The starting design is an antibody Fv set against the RCK C-terminal domain of the uncharacterized transporter RB4869 from Rhodopirellula baltica. Every structure and outcome here is a computed prediction, with nothing measured in a laboratory.

Target: GQSSAEIAESNSIGRRVVRIANPVVSGKRPSDIVAFADSPCQMSRVQREGRWRPTPPDYQFEIGDDVMLVGGASEIRRVSETLGE

Starting design: VH: EVQLVESGGGLVQPGGSLRLSCAASGFTVSDYEMHWVRQAPGKGLEWVAYIWVADGGTDYADSVKGRFTISADTSKNTAYLQMNSLRAEDTAVYYCSRMVLLSRTHFAMDYWGQGTLVTVSS VL: DIQMTQSPSSLSASVGDRVTITCRASQAIGKYLAWYQQKPGKAPKLLIYAASKLYSGVPSRFSGSGSGTDFTLTISSLQPEDFATYYCQSDDQYPTFGQGTKVEIK

Predicted complex (target, then binder):
């Protein structure tokens, strides 16, 4: 198997669920976060209190939300680090 | 040309194990989410599991969680489904498919293999 | 957990008929829905993604509509090769399929 970031930099496009845990992003919109502003990564859906729905246009992060990210693996990893675990 | 070929199906006793393979050609397995979907005789489609190698992500349907393990070998361009503790209700044709982004955030399974039959029979 | 319910379970139709199949999601899923066609002994084939977008190579007689919880697949003029089982699939956290609608020759 491969090891290292070199493989993670492929053109792979997929999805990943990320739990919002970083208080620095709490209350902010994705457009307010540099990692999103510089990335083609999209947020397709969010879950709060057990219900998934399409991401509202005016979404603001809350600690404990789950968000579904769409994009390349490296972009998702970078955005995930900003949002939390 | 994109192709997916499943193999490893067969007859197995309850409690037994099987490993299914999904050999891909025409694309690189690590570039896509790879999914397993099964269909019991005369029944509908049921999603089973996925892997996205580039991200390291995997997940499973509740009906198989703890018993099945999805994996991939990028050097062989092949995804695998290890099925343990098999039950009669696992009897199905197992398809592998690739999930592809077709528009901004919308994915679908654009290519499927021919399927491999697993029969769990006492 | 999203459940997808298709209606009807089966239908009989003649070549040239307009056929409508519905799919209902247990929760709002926006336009995160796909439709597949499956013939006996064959793997499914993708028809529609994003609720209404026609996949490459699929005949224009197929169309999809809907958003939220209620979705429709329409075949405007049924052809002999369209006798098959049709599945909707939500593209929520995990794919969830409807139970299928079998379209049979009358």
């Amino acid at each position: 198997g491969q090891s290292s970031a070199e493989i993670a930099e492929s053109n792979s496009i997929g999805r990943r669920v990320v739990r919002i845990a970083n208080p620095v992003v709490s209350g902010k919109r994705p457009s307010d976060i540099v990692a999103f502003a510089d990335s083609p990564c999209q947020m397709s859906r969010v879950q709060r209190e057990g219900r998934w729905r399409p991401t509202p246009p005016d979404y603001q992060f809350e600690i404990g939300d789950d968000v579904m990210l769409v994009g390349g693996a490296s972009e998702i990893r970078r955005v995930s680090e900003t949002l939390g675990e | 040309e994109v192709q997916l070929v499943e193999s490893g199906g067969g007859l197995v006793q309850p409690g037994g194990s099987l490993r299914l393979s999904c050999a891909a050609s025409g694309f690189t397995v690590s570039d896509y989410e790879m999914h397993w979907v099964r269909q019991a005789p005369g029944k509908g489609l049921e999603w089973v599991a996925y892997i996205w190698v580039a991200d390291g992500g995997t997940d499973y349907a509740d009906s198989v969680k703890g018993r099945f393990t999805i994996s991939a070998d990028t050097s062989k361009n092949t995804a695998y489904l290890q099925m343990n503790s098999l039950r009669a209700e696992d009897t199905a044709v197992y398809y592998c498919s690739r999930m592809v982004l077709l528009s901004r955030t919308h994915f679908a399974m654009d290519y499927w293999g021919q399927g491999t039959l697993v029969t769990v029979s006492s | 957990d999203i459940q997808m319910t298709q209606s009807p379970s089966s239908l009989s139709a003649s070549v040239g008929d307009r056929v409508t199949i519905t799919c209902r999601a247990s929760q709002a899923i926006g336009k995160y829905l796909a439709w597949y066609q499956q013939k006996p002994g064959k793997a499914p084939k993708l028809l529609i993604y994003a609720a209404s977008k026609l996949y490459s190579g699929v005949p224009s007689r197929f169309s999809g509509s809907g958003s939220g919880t209620d979705f429709t697949l329409t075949i405007s003029s049924l052809q002999p090769e369209d006798f098959a089982t049709y599945y909707c699939q939500s593209d929520d956290q995990y794919p969830t399929f409807g139970q299928g609608t079998k379209v049979e020759i009358k």

Numbering runs sequentially along each chain. Binder residues are marked HC (heavy chain) or LC (light chain), and unmarked residues are the target's.

The Fv sits on the strand carrying Ile13 to Arg16. HC Trp52 lies across this strand and the helix residues Ala73 and Ile76, while HC Phe107 covers Gly14, Arg15 and Val70. Salt bridges join HC Glu33 and LC Asp91 to Arg15, HC Asp55 to Arg16, and LC Asp92 to Arg45. Each design below is compared with the parent sequence, the best found up to that point.

Problem: What does LC Asp92→Asn do in CDR-L3?

Solution: The design is predicted to bind more tightly, and it becomes the parent sequence. The aspartate packs against Arg45 and Trp52 and forms a salt bridge with Arg45. The asparagine instead hydrogen-bonds to Arg15 through its backbone. A neutral group of similar size may let the loop settle better, even at the cost of a charge pair.

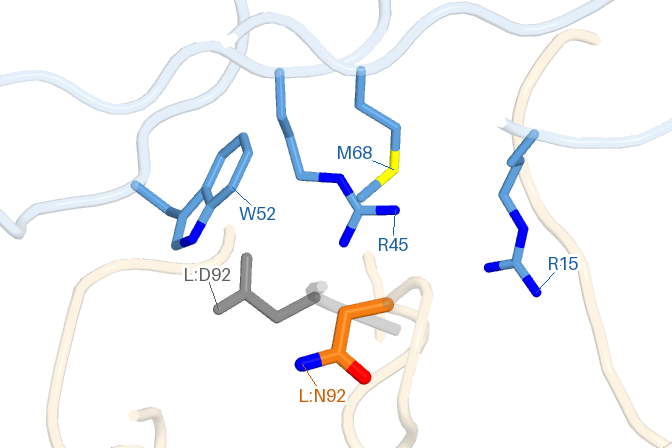
LC Asp92→Asn, with the old side chain in gray, the new one in orange, and target Arg15, Arg45, Trp52 and Met68 in blue. In every panel, a dashed line is a polar contact in that particular model; the text counts only contacts that most of the models share.

Problem: How does HC Glu33→Tyr + HC Ala54→Met + LC Tyr32→Leu fare?

Solution: The modelled interface deteriorates sharply, and no reliable pose emerges. In the parent, HC Glu33 pairs with Arg15, HC Ala54 makes a backbone hydrogen bond to Arg77, and LC Tyr32 rests on Ser44 and Arg45. The bulkier heavy-chain residues may crowd the target, but the three effects cannot be separated.

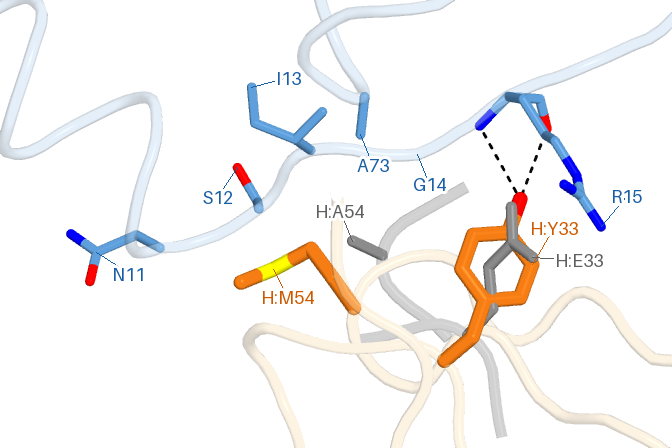
HC Glu33→Tyr and HC Ala54→Met near target Asn11 to Arg15 and Ala73.

Problem: What follows from HC Tyr50→Ile + HC Leu101→Phe + LC Tyr32→Phe?

Solution: Predicted binding is much weaker, with no dependable placement of the Fv. HC Tyr50 only grazes Arg15 in the parent, HC Leu101 leans on Ile13, and LC Tyr32 lies against Ser44 and Arg45. All three new side chains are hydrophobic, so altered shape or lost hydroxyl groups could be responsible.

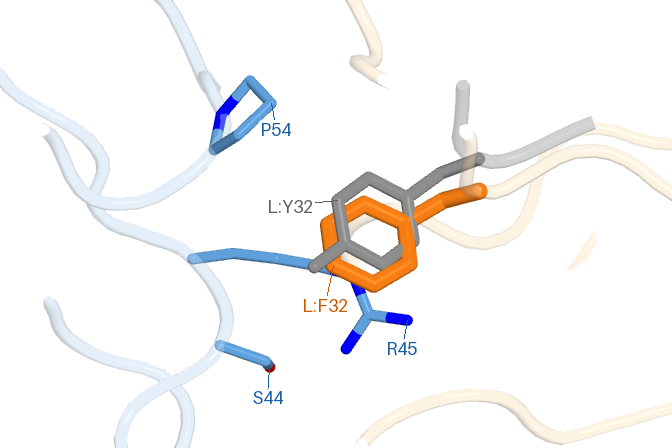
LC Tyr32→Phe beside target Ser44, Arg45 and Pro54.

Problem: What is the effect of HC Glu33→Gln + HC Ala54→Asp + HC Asp55→Glu?

Solution: The modelled interface improves, and all three replacements enter the parent sequence. HC Gln33 gives up the salt bridge to Arg15 but keeps the hydrogen bond to its backbone. HC Asp54 retains the backbone bond to Arg77. The longer HC Glu55 still pairs with Arg16 and now reaches Ala73 and Ile76.

The pose shifts, bringing HC Tyr32 and HC Val100 against Asn11 and taking HC Trp52 off Arg15. Extra reach and negative charge in CDR-H2 plausibly suit this arginine-flanked patch, though no replacement is tested alone.

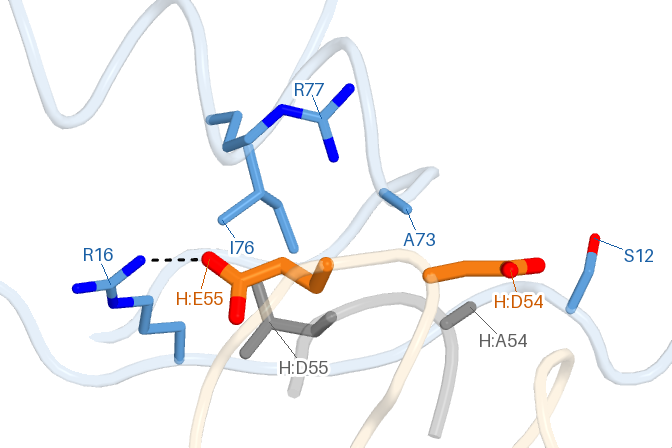
HC Asp55→Glu and HC Ala54→Asp with target Ser12, Arg16, Ala73, Ile76 and Arg77.

Problem: Where does HC Tyr32→Asn + HC Glu55→Asp + LC Asn92→Asp lead?

Solution: This design is predicted to bind far more weakly, and its pose moves. HC Asn32 loses the tyrosine's hydrogen bond and packing at Asn11. HC Asp55 keeps the Arg16 salt bridge but no longer reaches the helix. LC Asp92 trades the parent's Arg45 hydrogen bond and Trp52 packing for an Arg45 salt bridge and a backbone bond to Arg15. The added charge pair apparently cannot offset the lost packing.

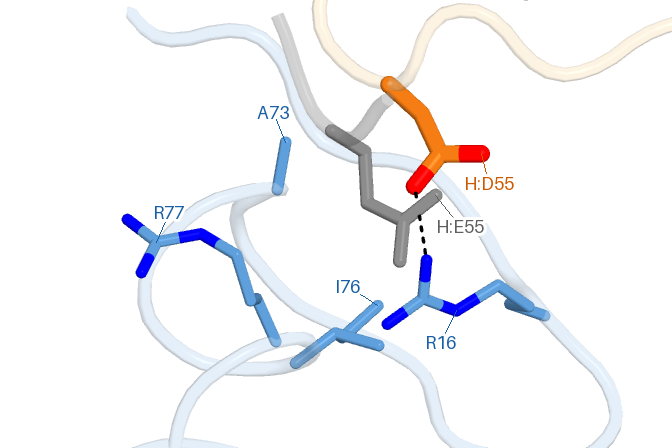
HC Glu55→Asp among target Arg16, Ala73, Ile76 and Arg77.

Problem: What happens with HC Trp52→Arg + HC Val100→Ala + LC Tyr94→Leu?

Solution: These replacements are expected to hurt badly, and the pose becomes uncertain. The parent's HC Trp52 covers Ile13, Gly14, Gly72, Ala73 and Ile76, whereas HC Val100 touches Asn11 and LC Tyr94 brushes Arg15. Losing the tryptophan is the likeliest cause, since a flexible, charged arginine poorly matches a nonpolar patch bordered by target arginines.

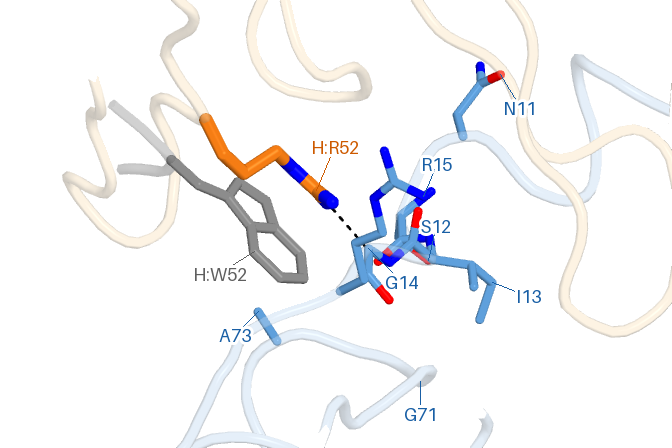
HC Trp52→Arg near target Asn11 to Arg15, Gly71 and Ala73.

Problem: How does HC Trp52→Val + LC Tyr32→Asp + LC Asn92→Gln compare?

Solution: Predicted binding falls steeply, leaving no trustworthy pose. Valine is nonpolar but probably too small to span strand and helix as HC Trp52 does. The design also disturbs LC Tyr32 on Arg45 and LC Asn92 on Arg45 and Trp52, so the blame may be shared.

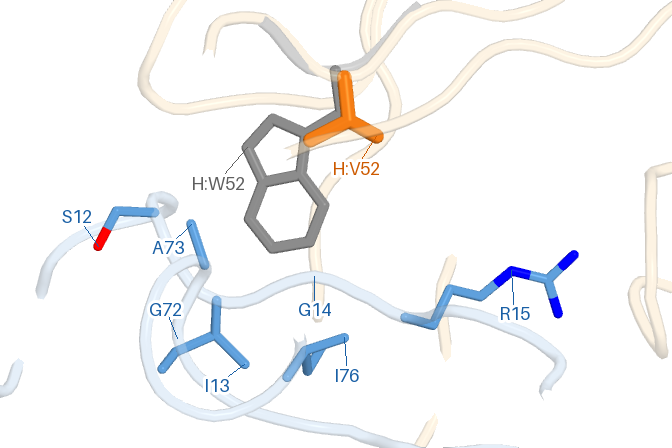
HC Trp52→Val, laid onto the parent's pose, with target Ser12 to Arg15, Gly72, Ala73 and Ile76.

Problem: What does LC Lys31→Asp do in CDR-L1?

Solution: Predicted binding is essentially unchanged, and the parent sequence stays. Neither side chain makes lasting contact with the target, which probably explains why reversing the charge matters so little. Elsewhere, HC Val100 slips off Asn11.

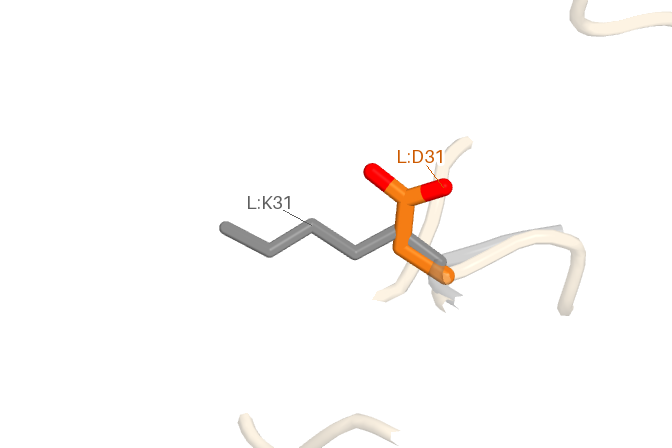
LC Lys31→Asp, with no target residue near enough to draw.

Problem: What comes of HC Met99→Leu in CDR-H3?

Solution: The modelled interface holds about level, so the replacement is not kept. Leucine packs against Arg15, which methionine only skims, and LC Asp91 gains a backbone bond to Arg45. Contacts with Asn11 and Gly72 are lost, and the gains and losses may simply cancel.

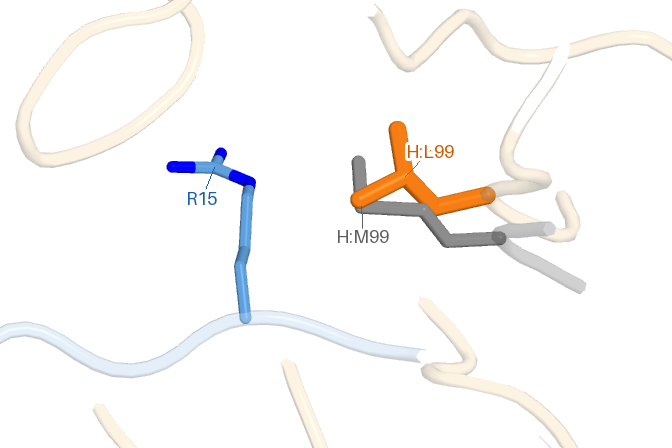
HC Met99→Leu next to target Arg15.

Problem: What results from HC Phe107→Leu + LC Ala28→Gly + LC Asp91→Glu?

Solution: The modelled interface deteriorates greatly, with no convincing pose. In the parent, HC Phe107 covers Ile13, Gly14, Arg15 and Val70, and LC Asp91 forms salt bridges with Arg15 and Arg45. LC Ala28 is only marginally in touch with Trp52. Leucine lacks the flat ring, and glutamate holds its charge farther out, so either could upset the fit around Arg15.

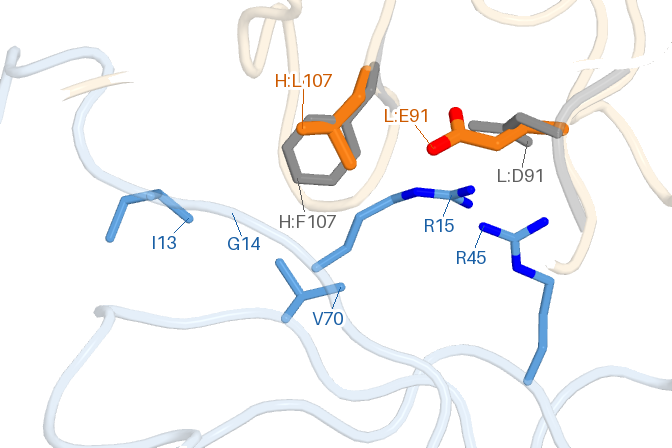
HC Phe107→Leu and LC Asp91→Glu, laid onto the parent's pose, with target Ile13, Gly14, Arg15, Arg45 and Val70.

Problem: How does the Fv respond to HC Asp31→Pro + HC Phe107→Tyr + LC Tyr32→Ala?

Solution: Much weaker binding is predicted, and the Fv cannot be placed reliably. HC Asp31 has only glancing contact with Asn11 and Ser12, but proline could distort its loop. Tyrosine adds a hydroxyl where HC Phe107 meets a largely nonpolar surface, and alanine removes the ring that LC Tyr32 lays on Arg45. Any of these could contribute.

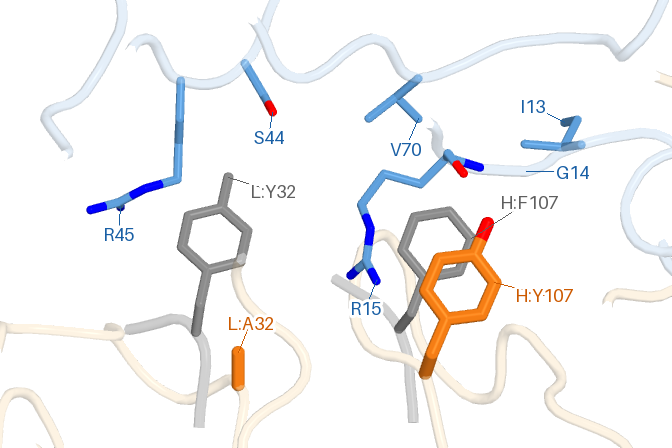
HC Phe107→Tyr and LC Tyr32→Ala with target Ile13 to Arg15, Ser44, Arg45 and Val70.

Problem: What does HC Asp54→Ala + HC Glu55→Asp + LC Tyr32→Phe change?

Solution: The combination is expected to hurt considerably. HC Ala54 keeps the backbone bond to Arg77, and LC Phe32 keeps Arg45 while adding Ser44. HC Asp55 still pairs with Arg16 but lets go of Ala73 and Ile76, and contacts with Gly72 and Asn11 also disappear. This again suggests that reaching the helix matters, although these modest changes do not fully explain so large a drop.

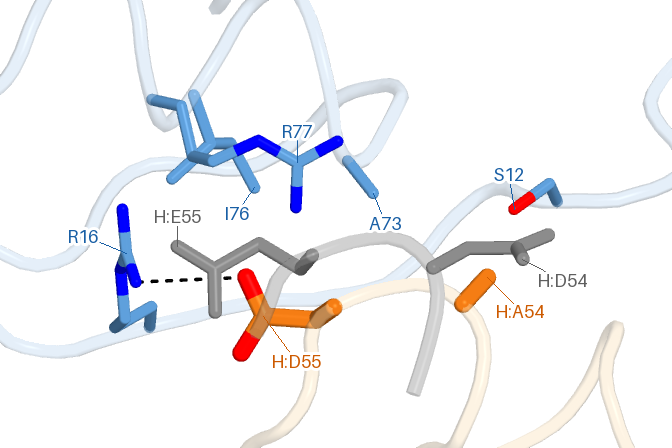
HC Glu55→Asp and HC Asp54→Ala beside target Ser12, Arg16, Ala73, Ile76 and Arg77.

Problem: What is the outcome of HC Val53→Thr + HC His106→Tyr + LC Asn92→Asp?

Solution: The design is predicted to bind much more weakly and finds no settled pose. Neither heavy-chain position touches the target consistently in the parent, so any effect there is probably indirect. LC Asn92 hydrogen-bonds to Arg45 and rests on Trp52. Aspartate is already the less favored choice there, but the starting design docks with it, so the contacts leave the collapse unexplained.

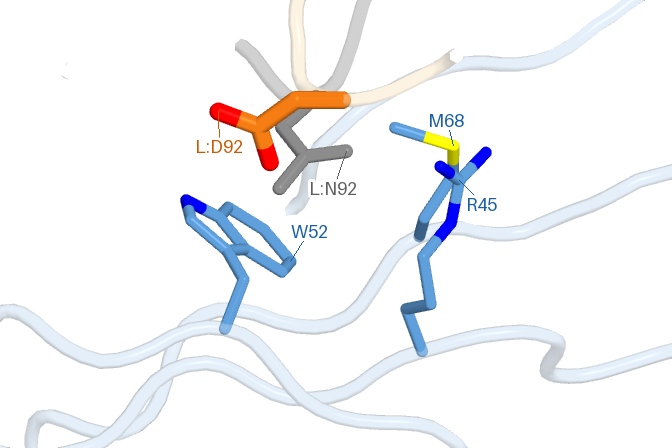
LC Asn92→Asp near target Arg45, Trp52 and Met68.

Problem: What happens with HC Gly57→His + LC Lys31→Asp + LC Tyr94→Pro?

Solution: Tighter binding is predicted, and this design becomes the parent sequence. HC His57 packs against Arg16, where glycine offers no steady contact. LC Asp31 stays clear of the target, and LC Pro94 drops the tyrosine's faint contact with Arg15. HC Trp52 and HC Asp54 gain hydrogen bonds to Ser12, and the tryptophan returns to Arg15, while packing on Asn11 and Gly72 is lost.

Since LC Lys31→Asp is neutral alone, the gain probably comes from the histidine ring on Arg16, the proline stiffening CDR-L3, or both.

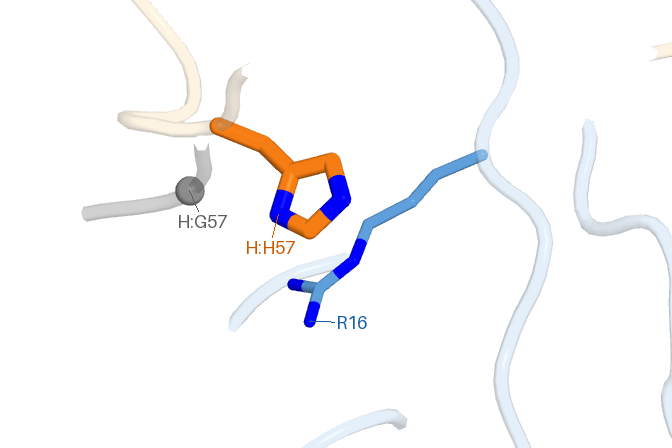
HC Gly57→His beside target Arg16.

Problem: How does HC Phe107→Ile + LC Asp91→Ala + LC Asn92→Val perform?

Solution: The modelled interface deteriorates severely, and no credible pose remains. All three parent residues engage Arg15: HC Phe107 by packing, LC Asp91 by a salt bridge and a backbone bond, and LC Asn92 through its backbone. Aliphatic replacements remove both the ring and the countercharge, probably leaving that arginine poorly accommodated.

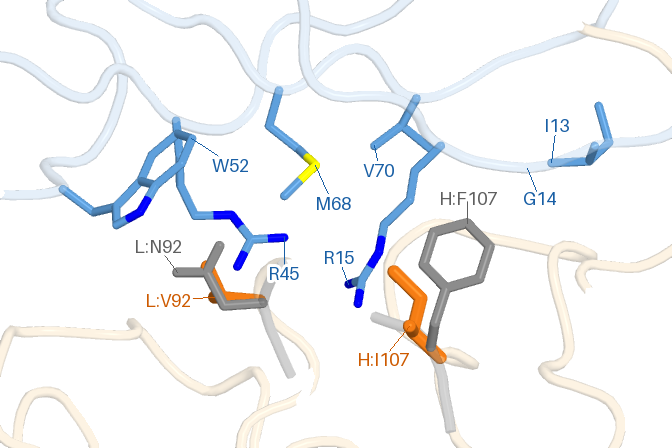
HC Phe107→Ile and LC Asn92→Val, laid onto the parent's pose, with target Ile13 to Arg15, Arg45, Trp52, Met68 and Val70.

Problem: What follows from HC Tyr50→Gln + HC His57→Glu + LC Tyr32→Ala?

Solution: Predicted binding is far weaker. HC Gln50 loses the tyrosine's light contact with Arg15 and Arg16. HC Glu57 still packs on Arg16 but forms no salt bridge, and LC Ala32 scarcely reaches Arg45. New contacts with Ser12, Gly14 and Gly72 do not seem to make up for removing the rings beside these arginines.

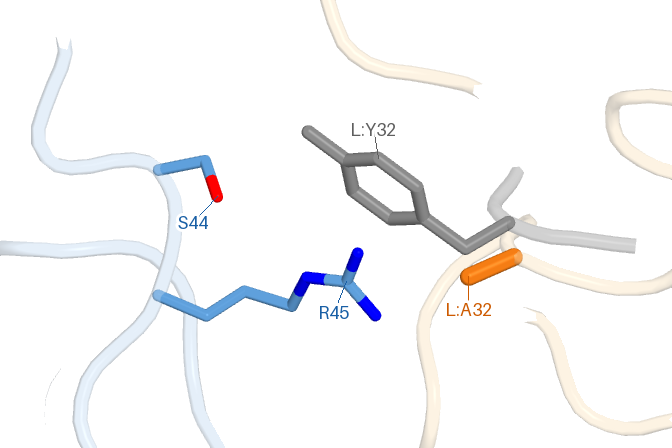
LC Tyr32→Ala next to target Ser44 and Arg45.

The best design overall carries HC Glu33→Gln + HC Ala54→Asp + HC Asp55→Glu + HC Gly57→His + LC Lys31→Asp + LC Asp92→Asn + LC Tyr94→Pro. It is predicted to bind far more tightly than the starting design, and its interface is modelled with confidence.

Final design: VH: EVQLVESGGGLVQPGGSLRLSCAASGFTVSDYQMHWVRQAPGKGLEWVAYIWVDEGHTDYADSVKGRFTISADTSKNTAYLQMNSLRAEDTAVYYCSRMVLLSRTHFAMDYWGQGTLVTVSS VL: DIQMTQSPSSLSASVGDRVTITCRASQAIGDYLAWYQQKPGKAPKLLIYAASKLYSGVPSRFSGSGSGTDFTLTISSLQPEDFATYYCQSDNQPPTFGQGTKVEIK

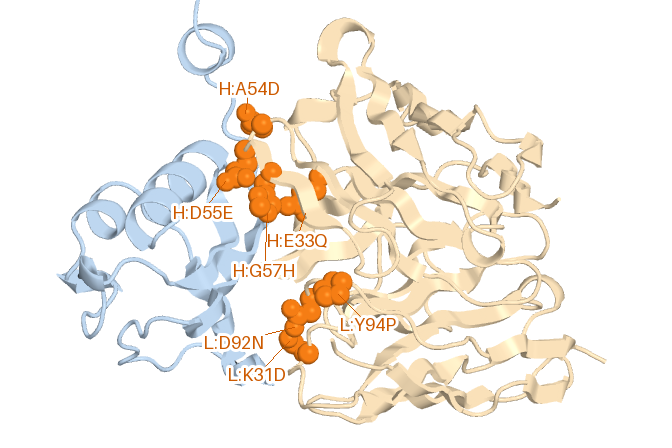
The whole final complex, with the target in pale blue, the binder in pale orange, and side chains that differ from the start as orange spheres.

For this target, the predictions favor broad rings over the glycine-containing strand: HC Trp52 reaching Ala73 and Ile76, and HC Phe107 reaching Val70. Around Arg15 they favor a short acid at LC Asp91 with neutral amides at HC Gln33 and LC Asn92. Along Ser12, Arg16 and the helix, they favor HC Asp54 for hydrogen bonding, the longer acid HC Glu55 for both charge pairing and packing, and a ring at HC His57. LC Tyr32 is best left against Arg45.

The predictions discourage replacing those aromatic residues, altering LC Asp91, shortening HC Glu55, or assuming that another salt bridge will help. Most of these preferences come from grouped replacements, so they are firmer for the combinations than for any one position.